# Fitting an antibody Fv to a YigZ family protein

This site on a YigZ family protein from Bacillota poses a mixed chemical problem. Its strands carry lysines and glutamate among hydrophobic side chains, beside a helix, so a binder must accommodate charge and greasy surface together.

Target: MKTIEHNLKSEQIVQKSRFITLLIQVHNKEEVRKAINDAKEEYPAATHYTYAYVLDIDMHASDDGEPSGTAGNPMLNVLIKQNLHFILAIVIRYFGGIKLGAGGLVRAYSGSVRNALEEAQIIELEPGYVIKIQYDYQDSKQMNRLLENLEIKEKTFAESIEIVANGNQTDIQKLYENKVNYKVIGKTYIKKKTD

Starting Fv: VH: QVQLQQPGTELVKPGASVKLSCKASGYTDGISYMHWVKQRPGQGLEWIGHIYPDLGLTNYNEKFKRMATLTVDKSSSTAYMQLSSLTSEDSAVYYCARMIYYDDDARTYWGQGTSVTVSS VL: EIQMTQTTSSLSASLGDRVTISCRASQDISGYLNWYQQKPDGTVKLLIYYATNLDSGVPSRFSGSGSGTDYSLTISNLEQEDIATYFCQQYYKPPYTFGGGTKLEIK

The predicted pose of the binder on its target:
Amino acid sequence: MKTIEHNLKSEQIVQKSRFITLLIQVHNKEEVRKAINDAKEEYPAATHYTYAYVLDIDMHASDDGEPSGTAGNPMLNVLIKQNLHFILAIVIRYFGGIKLGAGGLVRAYSGSVRNALEEAQIIELEPGYVIKIQYDYQDSKQMNRLLENLEIKEKTFAESIEIVANGNQTDIQKLYENKVNYKVIGKTYIKKKTD
Amino acid sequence: QVQLQQPGTELVKPGASVKLSCKASGYTDGISYMHWVKQRPGQGLEWIGHIYPDLGLTNYNEKFKRMATLTVDKSSSTAYMQLSSLTSEDSAVYYCARMIYYDDDARTYWGQGTSVTVSS
Amino acid sequence: EIQMTQTTSSLSASLGDRVTISCRASQDISGYLNWYQQKPDGTVKLLIYYATNLDSGVPSRFSGSGSGTDYSLTISNLEQEDIATYFCQQYYKPPYTFGGGTKLEIK
């Protein structure tokens, strides 16, 4: 599975219409909804807020008032052909006074996503785990060293220190070998480590 | 709707080994642990250890570490506990229990237990 | 290793009574505690998870409370089917020890 490393924005003008493309890494439908709402706040009063997304197995596209099949599906096809996952493409259109026709719209929307992806850094994903780790405050120095390569999602300071982190099988094996109090509480996808 | 199937009884001679099975049906996921628990007649529950089936990683109560070995066959969704060098003190009911962690929660589903009798 | 103590090993009560079963941990376990019911036939069922949450299908007359080191299971309106032994278990850190159990009998 592949995704973009960093969110990005791109823009083009096609026959006086302004097409703004946002590429956003997303992991669930709640993040998709938030990203679409944020785009509407940042770019108010646009003519259309079209989008396409691919998660793990779920995918969806919206024309947002463009003629049926002229925006969302062309954008989704670009994502699928590049084997991308956990990605949302939003294309925001400010109408420029010149109608593009159905074929023109398909080319403008698909081209907008393709052009944005040419600027993106693509990373590979691997299967990973959501891990809860608990340790006493007196062990903080040792644990900071053991945890330095994990993606920390949450850290809670209570009677003990609790961490929610993402890691791969190698990370879990290291925790196991060091007798860390951990639990696997879920599965996810994480950036594949290069080396 | 997860069910754990354990054999009802096992008869074993002193000094021998036994391998107890616990077959999960319904479905398995990669986030649940299989735990094993001992109960001697008229006594309480003792935690033996657990295994994370996806990775085969184990944790043992030190009391049982020298006699219990936990394994899993992922293709058959079956967990195993081998008990070695058995004595009459090892005559007990042995439960398997699936423990599913979610955030702070740990929900459990129990097998009906296997009664092991070590005959002198 | 965390010791779990149920000081009452046996309890006798009448139908309709309210009973409270105590469980004490040797250290703070931050609510990482389950309550189980073991029927006389040996069947074990989860009643309460994470100290206070009622498992699916468990009657609302069961409730869990407590924090830190001190935890309780309360049964209101005792029924004949509540004849069982009740165990607490901590899952804060391995070994995941049980309390000694409290056997409940109906007079």

Numbering runs sequentially along each chain, and antibody residues are marked heavy or light. All structures and binding outcomes here are computed, not measured.

## Heavy tyrosine 52 to leucine, light tyrosine 92 to serine

Heavy Tyr52 rests on target Val184, while light Tyr92 hydrogen-bonds to target Ser160 and, through its backbone, Asn181. The mutated design is predicted to bind better than the start and becomes the current lead.

Heavy Leu52 still covers Val184. Light Ser92 trades Ser160 for target Gln134 and adds a backbone bond to target Lys183. Smaller side chains may let the loops settle closer, though either mutation could be responsible.

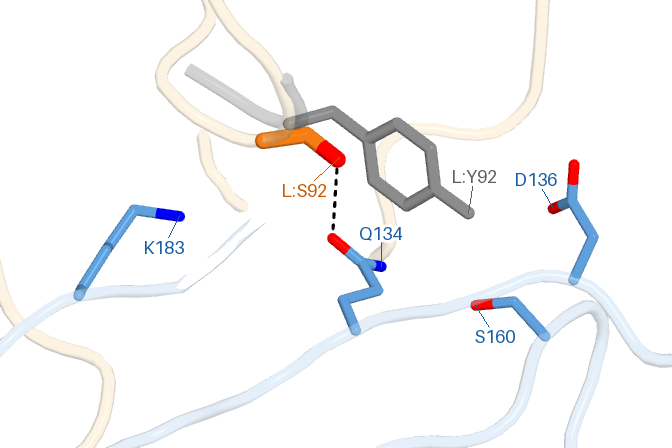
Light tyrosine 92 to serine near target Gln134, Ser160 and Lys183, with the old side chain gray, the new one orange and target residues blue. These views use one predicted model apiece and draw its polar contacts as dashes; the discussion ignores those that don't recur across predictions.

## Heavy tyrosine 33 to phenylalanine, heavy aspartate 104 to glutamine

Heavy Tyr33 hydrogen-bonds to the target's Val184 backbone. Heavy Asp104 pairs with target Lys132 but lies near the like-charged Glu162. Predicted affinity comes out far behind the current lead.

No reliable pose emerges. Phenylalanine lacks the hydroxyl and glutamine the charge, so both attractions are probably lost.

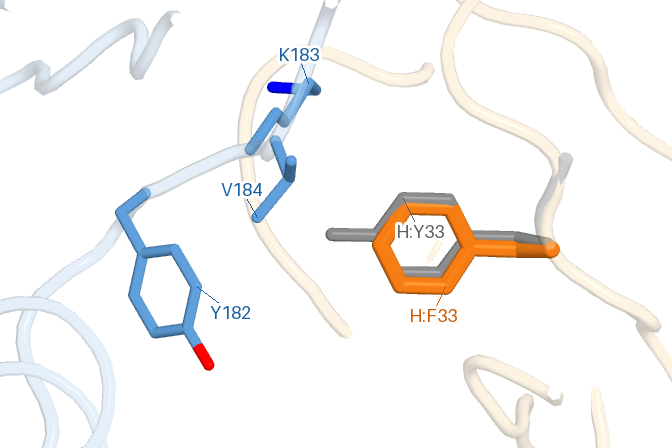
Heavy tyrosine 33 to phenylalanine, overlaid on the earlier pose near target Lys183 and Val184.

## Heavy leucine 55 to serine, light tyrosine 32 to aspartate, light proline 94 to threonine

Heavy Leu55 lies against target Tyr129, Gln169 and Ile172. Light Tyr32 hydrogen-bonds to target Glu162, and light Pro94 grazes Asn181. After these mutations, expected affinity is much lower.

The complex cannot be placed confidently. Serine plausibly gives up hydrophobic cover, while aspartate would face another acid.

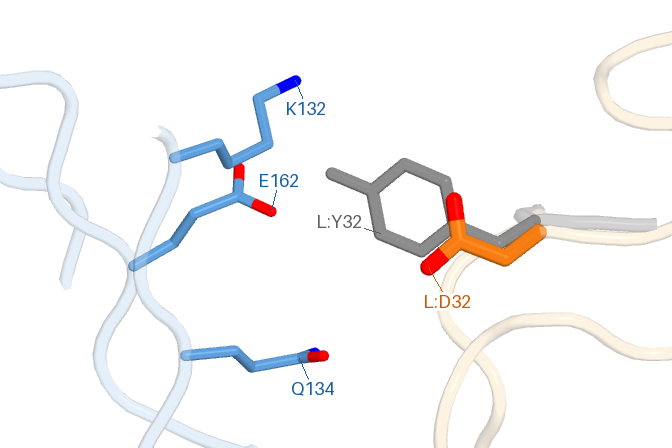
Light tyrosine 32 to aspartate, overlaid on the earlier pose near target Lys132 and Glu162.

## Heavy aspartate 104 to tyrosine, light tyrosine 32 to glutamate, light serine 92 to tyrosine

Heavy Asp104 and light Tyr32 engage target Lys132 and Glu162 respectively, while light Ser92 bonds to Gln134, Asn181 and Lys183. These mutations greatly weaken modelled binding.

Heavy Tyr104 leans on Lys132 and Glu162, light Glu32 forms salt bridges with Lys132 and Lys183, and light Tyr92 regains Ser160. Those bridges may not repay losing the light Tyr32 ring and undoing the earlier serine mutation.

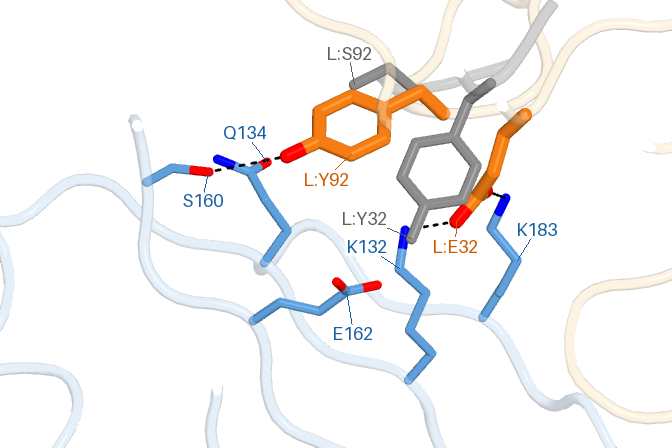
Light serine 92 to tyrosine and light tyrosine 32 to glutamate near target Lys132, Ser160 and Lys183.

## Heavy tyrosine 33 to arginine, light aspartate 28 to tryptophan

Heavy Tyr33 holds the target's Val184 backbone, and light Asp28 touches target Glu159. For predicted binding, the pair is strongly detrimental.

The pose is too uncertain to read. Arginine would bring positive charge near target Lys183, though tryptophan's bulk could also matter.

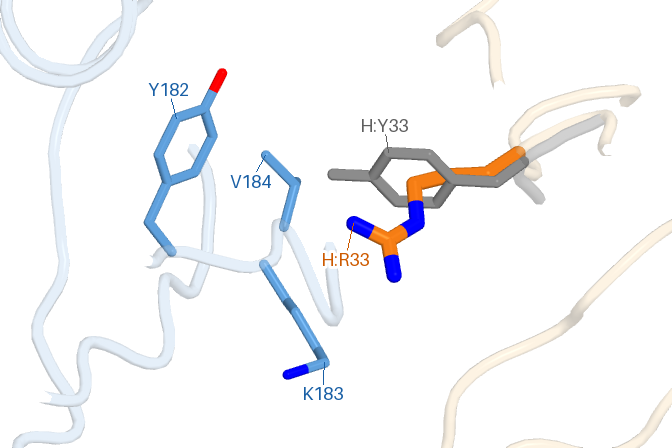
Heavy tyrosine 33 to arginine, overlaid on the earlier pose near target Lys183 and Val184.

## Heavy tyrosine 101 to lysine, heavy aspartate 104 to tyrosine

Heavy Tyr101 covers target Lys183 and Ile185, and heavy Asp104 pairs with Lys132. This design is computed to bind far worse.

No dependable arrangement appears. Adding a cation while removing an acid probably suits these target lysines poorly.

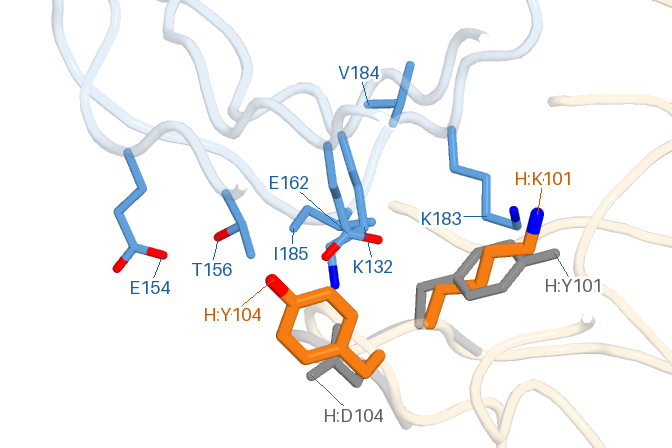
Heavy tyrosine 101 to lysine and heavy aspartate 104 to tyrosine, overlaid on the earlier pose near target Lys132, Lys183 and Ile185.

## Heavy methionine 99 to glutamate, heavy aspartate 104 to tyrosine

Heavy Met99 has no lasting target contact, while heavy Asp104 sits by target Lys132 and Glu162. Predicted affinity comes out ahead, making this design the current lead.

Heavy Glu99 forms a salt bridge with target Lys183, and heavy Tyr104 lies on Val130, Ile185 and Gly186. Lys183 loses its light-chain backbone bonds but now rests against heavy Tyr33 and hydrogen-bonds to heavy Tyr101. Since heavy Tyr104 also appears in poorer designs, its value probably depends on its neighbors, perhaps the new acid.

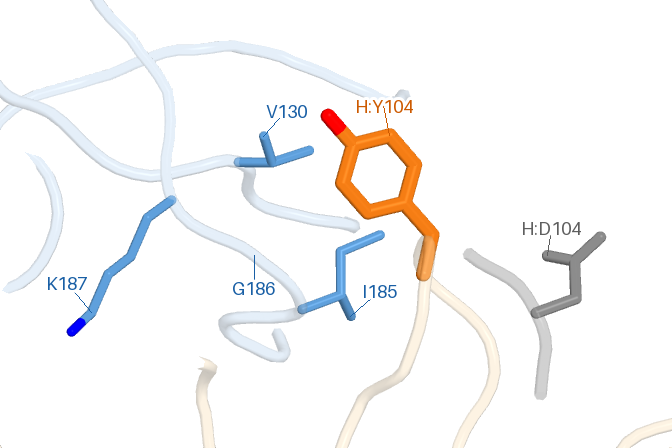
Heavy aspartate 104 to tyrosine near target Val130, Ile185 and Gly186, with the old binder overlaid on the new pose.

## Heavy isoleucine 31 to phenylalanine, heavy glutamate 99 to leucine, heavy tyrosine 104 to aspartate

Heavy Ile31 touches target Tyr129 and the strand from Val184 to Lys187. Heavy Glu99 pairs with Lys183, and heavy Tyr104 covers the Val130 patch. With these mutations, expected affinity is much lower.

No trustworthy pose results. The salt bridge and tyrosine packing presumably vanish, and phenylalanine may crowd the strand.

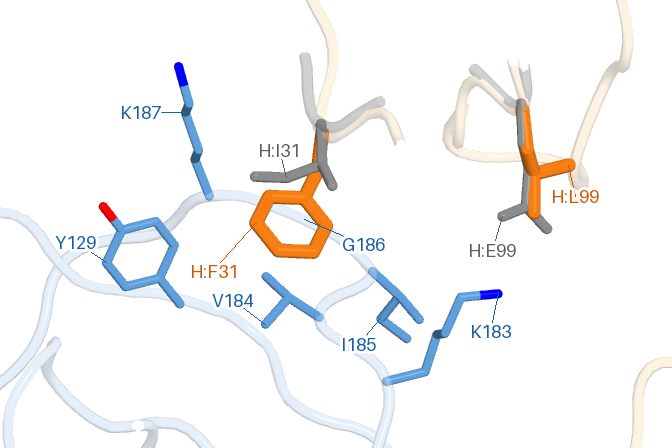
Heavy isoleucine 31 to phenylalanine and heavy glutamate 99 to leucine, overlaid on the earlier pose near target Tyr129, Lys183 and Ile185.

## Heavy tyrosine 33 to phenylalanine, heavy tyrosine 104 to valine, light serine 92 to glutamine

Heavy Tyr33 contacts target Lys183 and Val184, heavy Tyr104 covers Val130 and Ile185, and light Ser92 bonds to Gln134 and Asn181. The mutations sharply weaken predicted binding.

Placement is uncertain. The missing heavy Tyr33 hydroxyl is again a suspect, and valine may be too short to replace a ring.

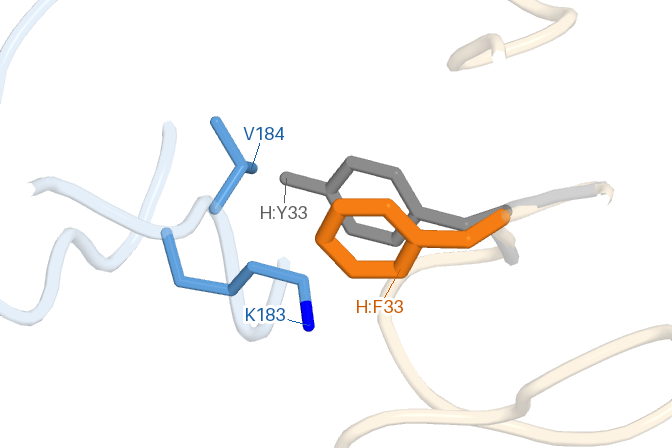
Heavy tyrosine 33 to phenylalanine, overlaid on the earlier pose beside target Lys183 and Val184.

## Heavy tyrosine 101 to serine, heavy tyrosine 104 to methionine, light tyrosine 96 to phenylalanine

Heavy Tyr101 bonds to target Lys183 and shares Ile185 with heavy Tyr104, while light Tyr96 brushes Lys183. For modelled binding, this combination is highly detrimental.

Heavy Ser101 only skims the strand, and neither heavy Met104 nor light Phe96 holds a contact. Lost aromatic cover is the likely cost.

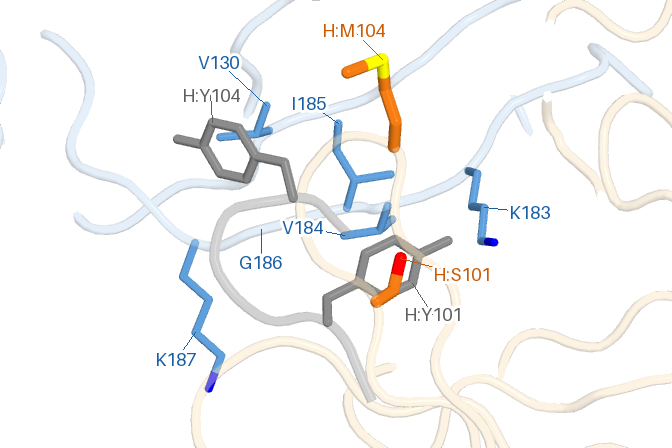
Heavy tyrosine 101 to serine and heavy tyrosine 104 to methionine near target Val130, Lys183 and Ile185.

## Heavy proline 53 to valine, heavy aspartate 54 to glutamate, light asparagine 53 to arginine

Heavy Asp54 pairs with target Lys187, whereas heavy Pro53 and light Asn53 make no persistent contact. This design is predicted to bind better and becomes the current lead.

Heavy Glu54 keeps the salt bridge while hydrogen-bonding to and resting on target Tyr129, although light Ser92 loses Gln134. Glutamate's extra reach may explain the gain. The other new residues make no steady contact but could act indirectly.

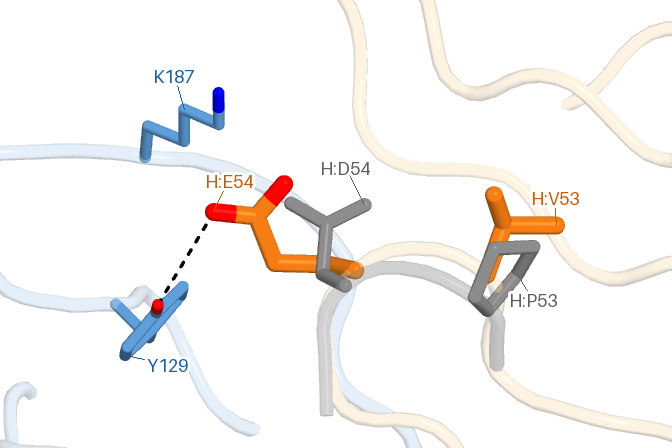
Heavy aspartate 54 to glutamate and heavy proline 53 to valine near target Tyr129 and Lys187.

## Heavy leucine 52 to glutamine, heavy tyrosine 101 to asparagine

Heavy Leu52 covers target Val184, and heavy Tyr101 engages Lys183 and Ile185. Computed affinity falls far behind the current lead.

No convincing pose is found. Polar amides are probably poor partners for valine and isoleucine.

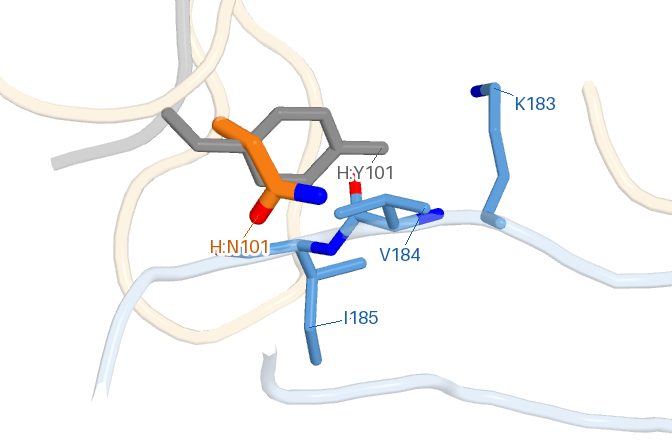
Heavy tyrosine 101 to asparagine, overlaid on the earlier pose near target Lys183 and Ile185.

## Heavy leucine 55 to tryptophan, light serine 92 to histidine

Heavy Leu55 meets target Gln169 and Ile172, and light Ser92 bonds through its backbone to Asn181. After these mutations, predicted affinity is lower.

Heavy Trp55 adds target Tyr129, light His92 bonds to Gln134, and light Lys93 pairs with Asp136. However, heavy Ile31, His50 and Leu52 lose their respective contacts with Ile185, Lys183 and Val184, suggesting that added bulk displaces the heavy chain.

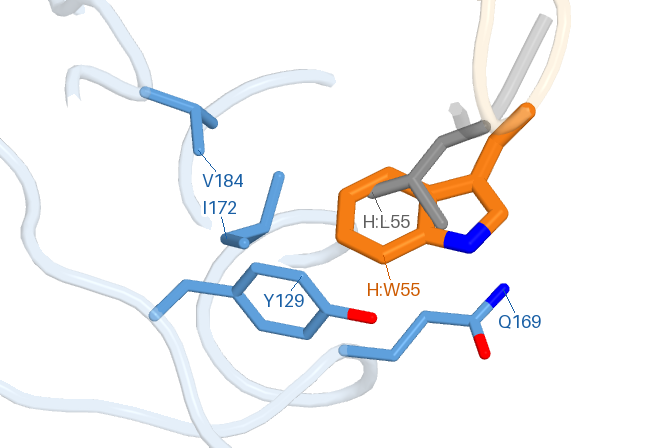
Heavy leucine 55 to tryptophan near target Tyr129, Gln169 and Ile172.

## Heavy tyrosine 101 to serine, light aspartate 28 to asparagine, light serine 30 to glycine

Heavy Tyr101 holds target Lys183 and Ile185, light Asp28 touches Glu159, and light Ser30 has no regular partner. These mutations weaken modelled binding.

Light Asn28 gains a hydrogen bond to Glu159, and light Gly30 remains unengaged. Heavy Ser101 scarcely reaches the strand, while heavy His50 and Tyr104 release Lys183 and Val130 respectively. Losing the ring probably outweighs the new bond.

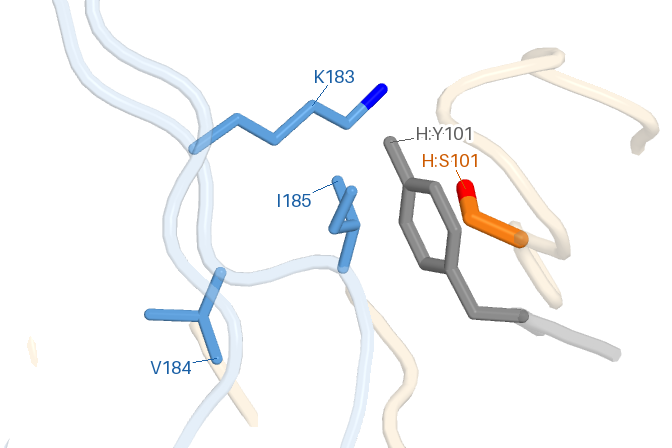
Heavy tyrosine 101 to serine near target Lys183 and Ile185.

## Heavy tyrosine 33 to glycine, heavy leucine 55 to tyrosine

Heavy Tyr33 contacts target Lys183 and the Val184 backbone, while heavy Leu55 meets the helix at Gln169 and Ile172. For predicted binding, these mutations are severely detrimental.

The pose is unresolved. Glycine removes both ring and hydroxyl, and tyrosine may crowd the helix.

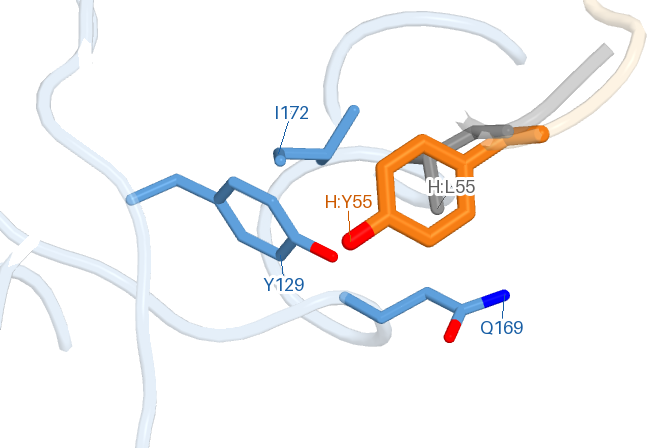
Heavy leucine 55 to tyrosine, overlaid on the earlier pose near target Gln169 and Ile172.

## What this target wants

The best design carries heavy Leu52, Val53, Glu54, Glu99 and Tyr104 with light Arg53 and Ser92. It is predicted to bind far better than the start, with moderate confidence in the interface.

Final Fv: VH: QVQLQQPGTELVKPGASVKLSCKASGYTDGISYMHWVKQRPGQGLEWIGHILVELGLTNYNEKFKRMATLTVDKSSSTAYMQLSSLTSEDSAVYYCAREIYYDYDARTYWGQGTSVTVSS VL: EIQMTQTTSSLSASLGDRVTISCRASQDISGYLNWYQQKPDGTVKLLIYYATRLDSGVPSRFSGSGSGTDYSLTISNLEQEDIATYFCQQYSKPPYTFGGGTKLEIK

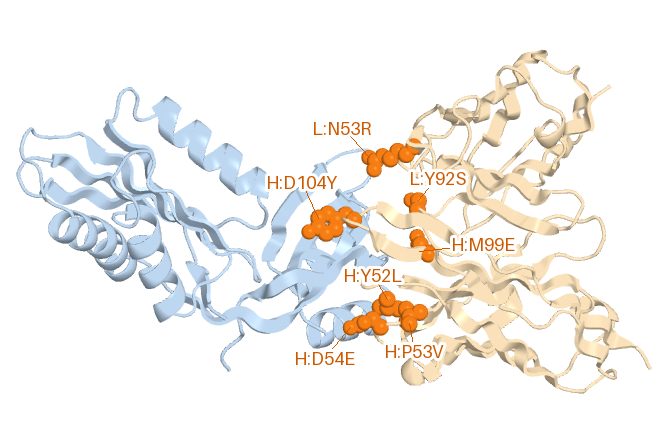
The final complex, with target pale blue, binder pale orange and side chains differing from the start as orange spheres.

The predictions favor covering the target's Lys183 to Lys187 strand with hydrophobic and aromatic side chains, and placing an acid at each end: heavy Glu99 for Lys183 and heavy Glu54 for Lys187. Heavy Ile31 and Leu52 supply compact packing. Tyrosines suit heavy 33 for the backbone bond and heavy 101 and 104 for Ile185. Around the edges, the favored residues are heavy Leu55 against the helix, light Tyr32 at target Lys132 and Glu162, and a small serine at light 92.

Because mutations always come in groups, individual preferences remain inferences. The predictions argue against replacing those tyrosines, putting cations near target Lys183, or enlarging heavy 55.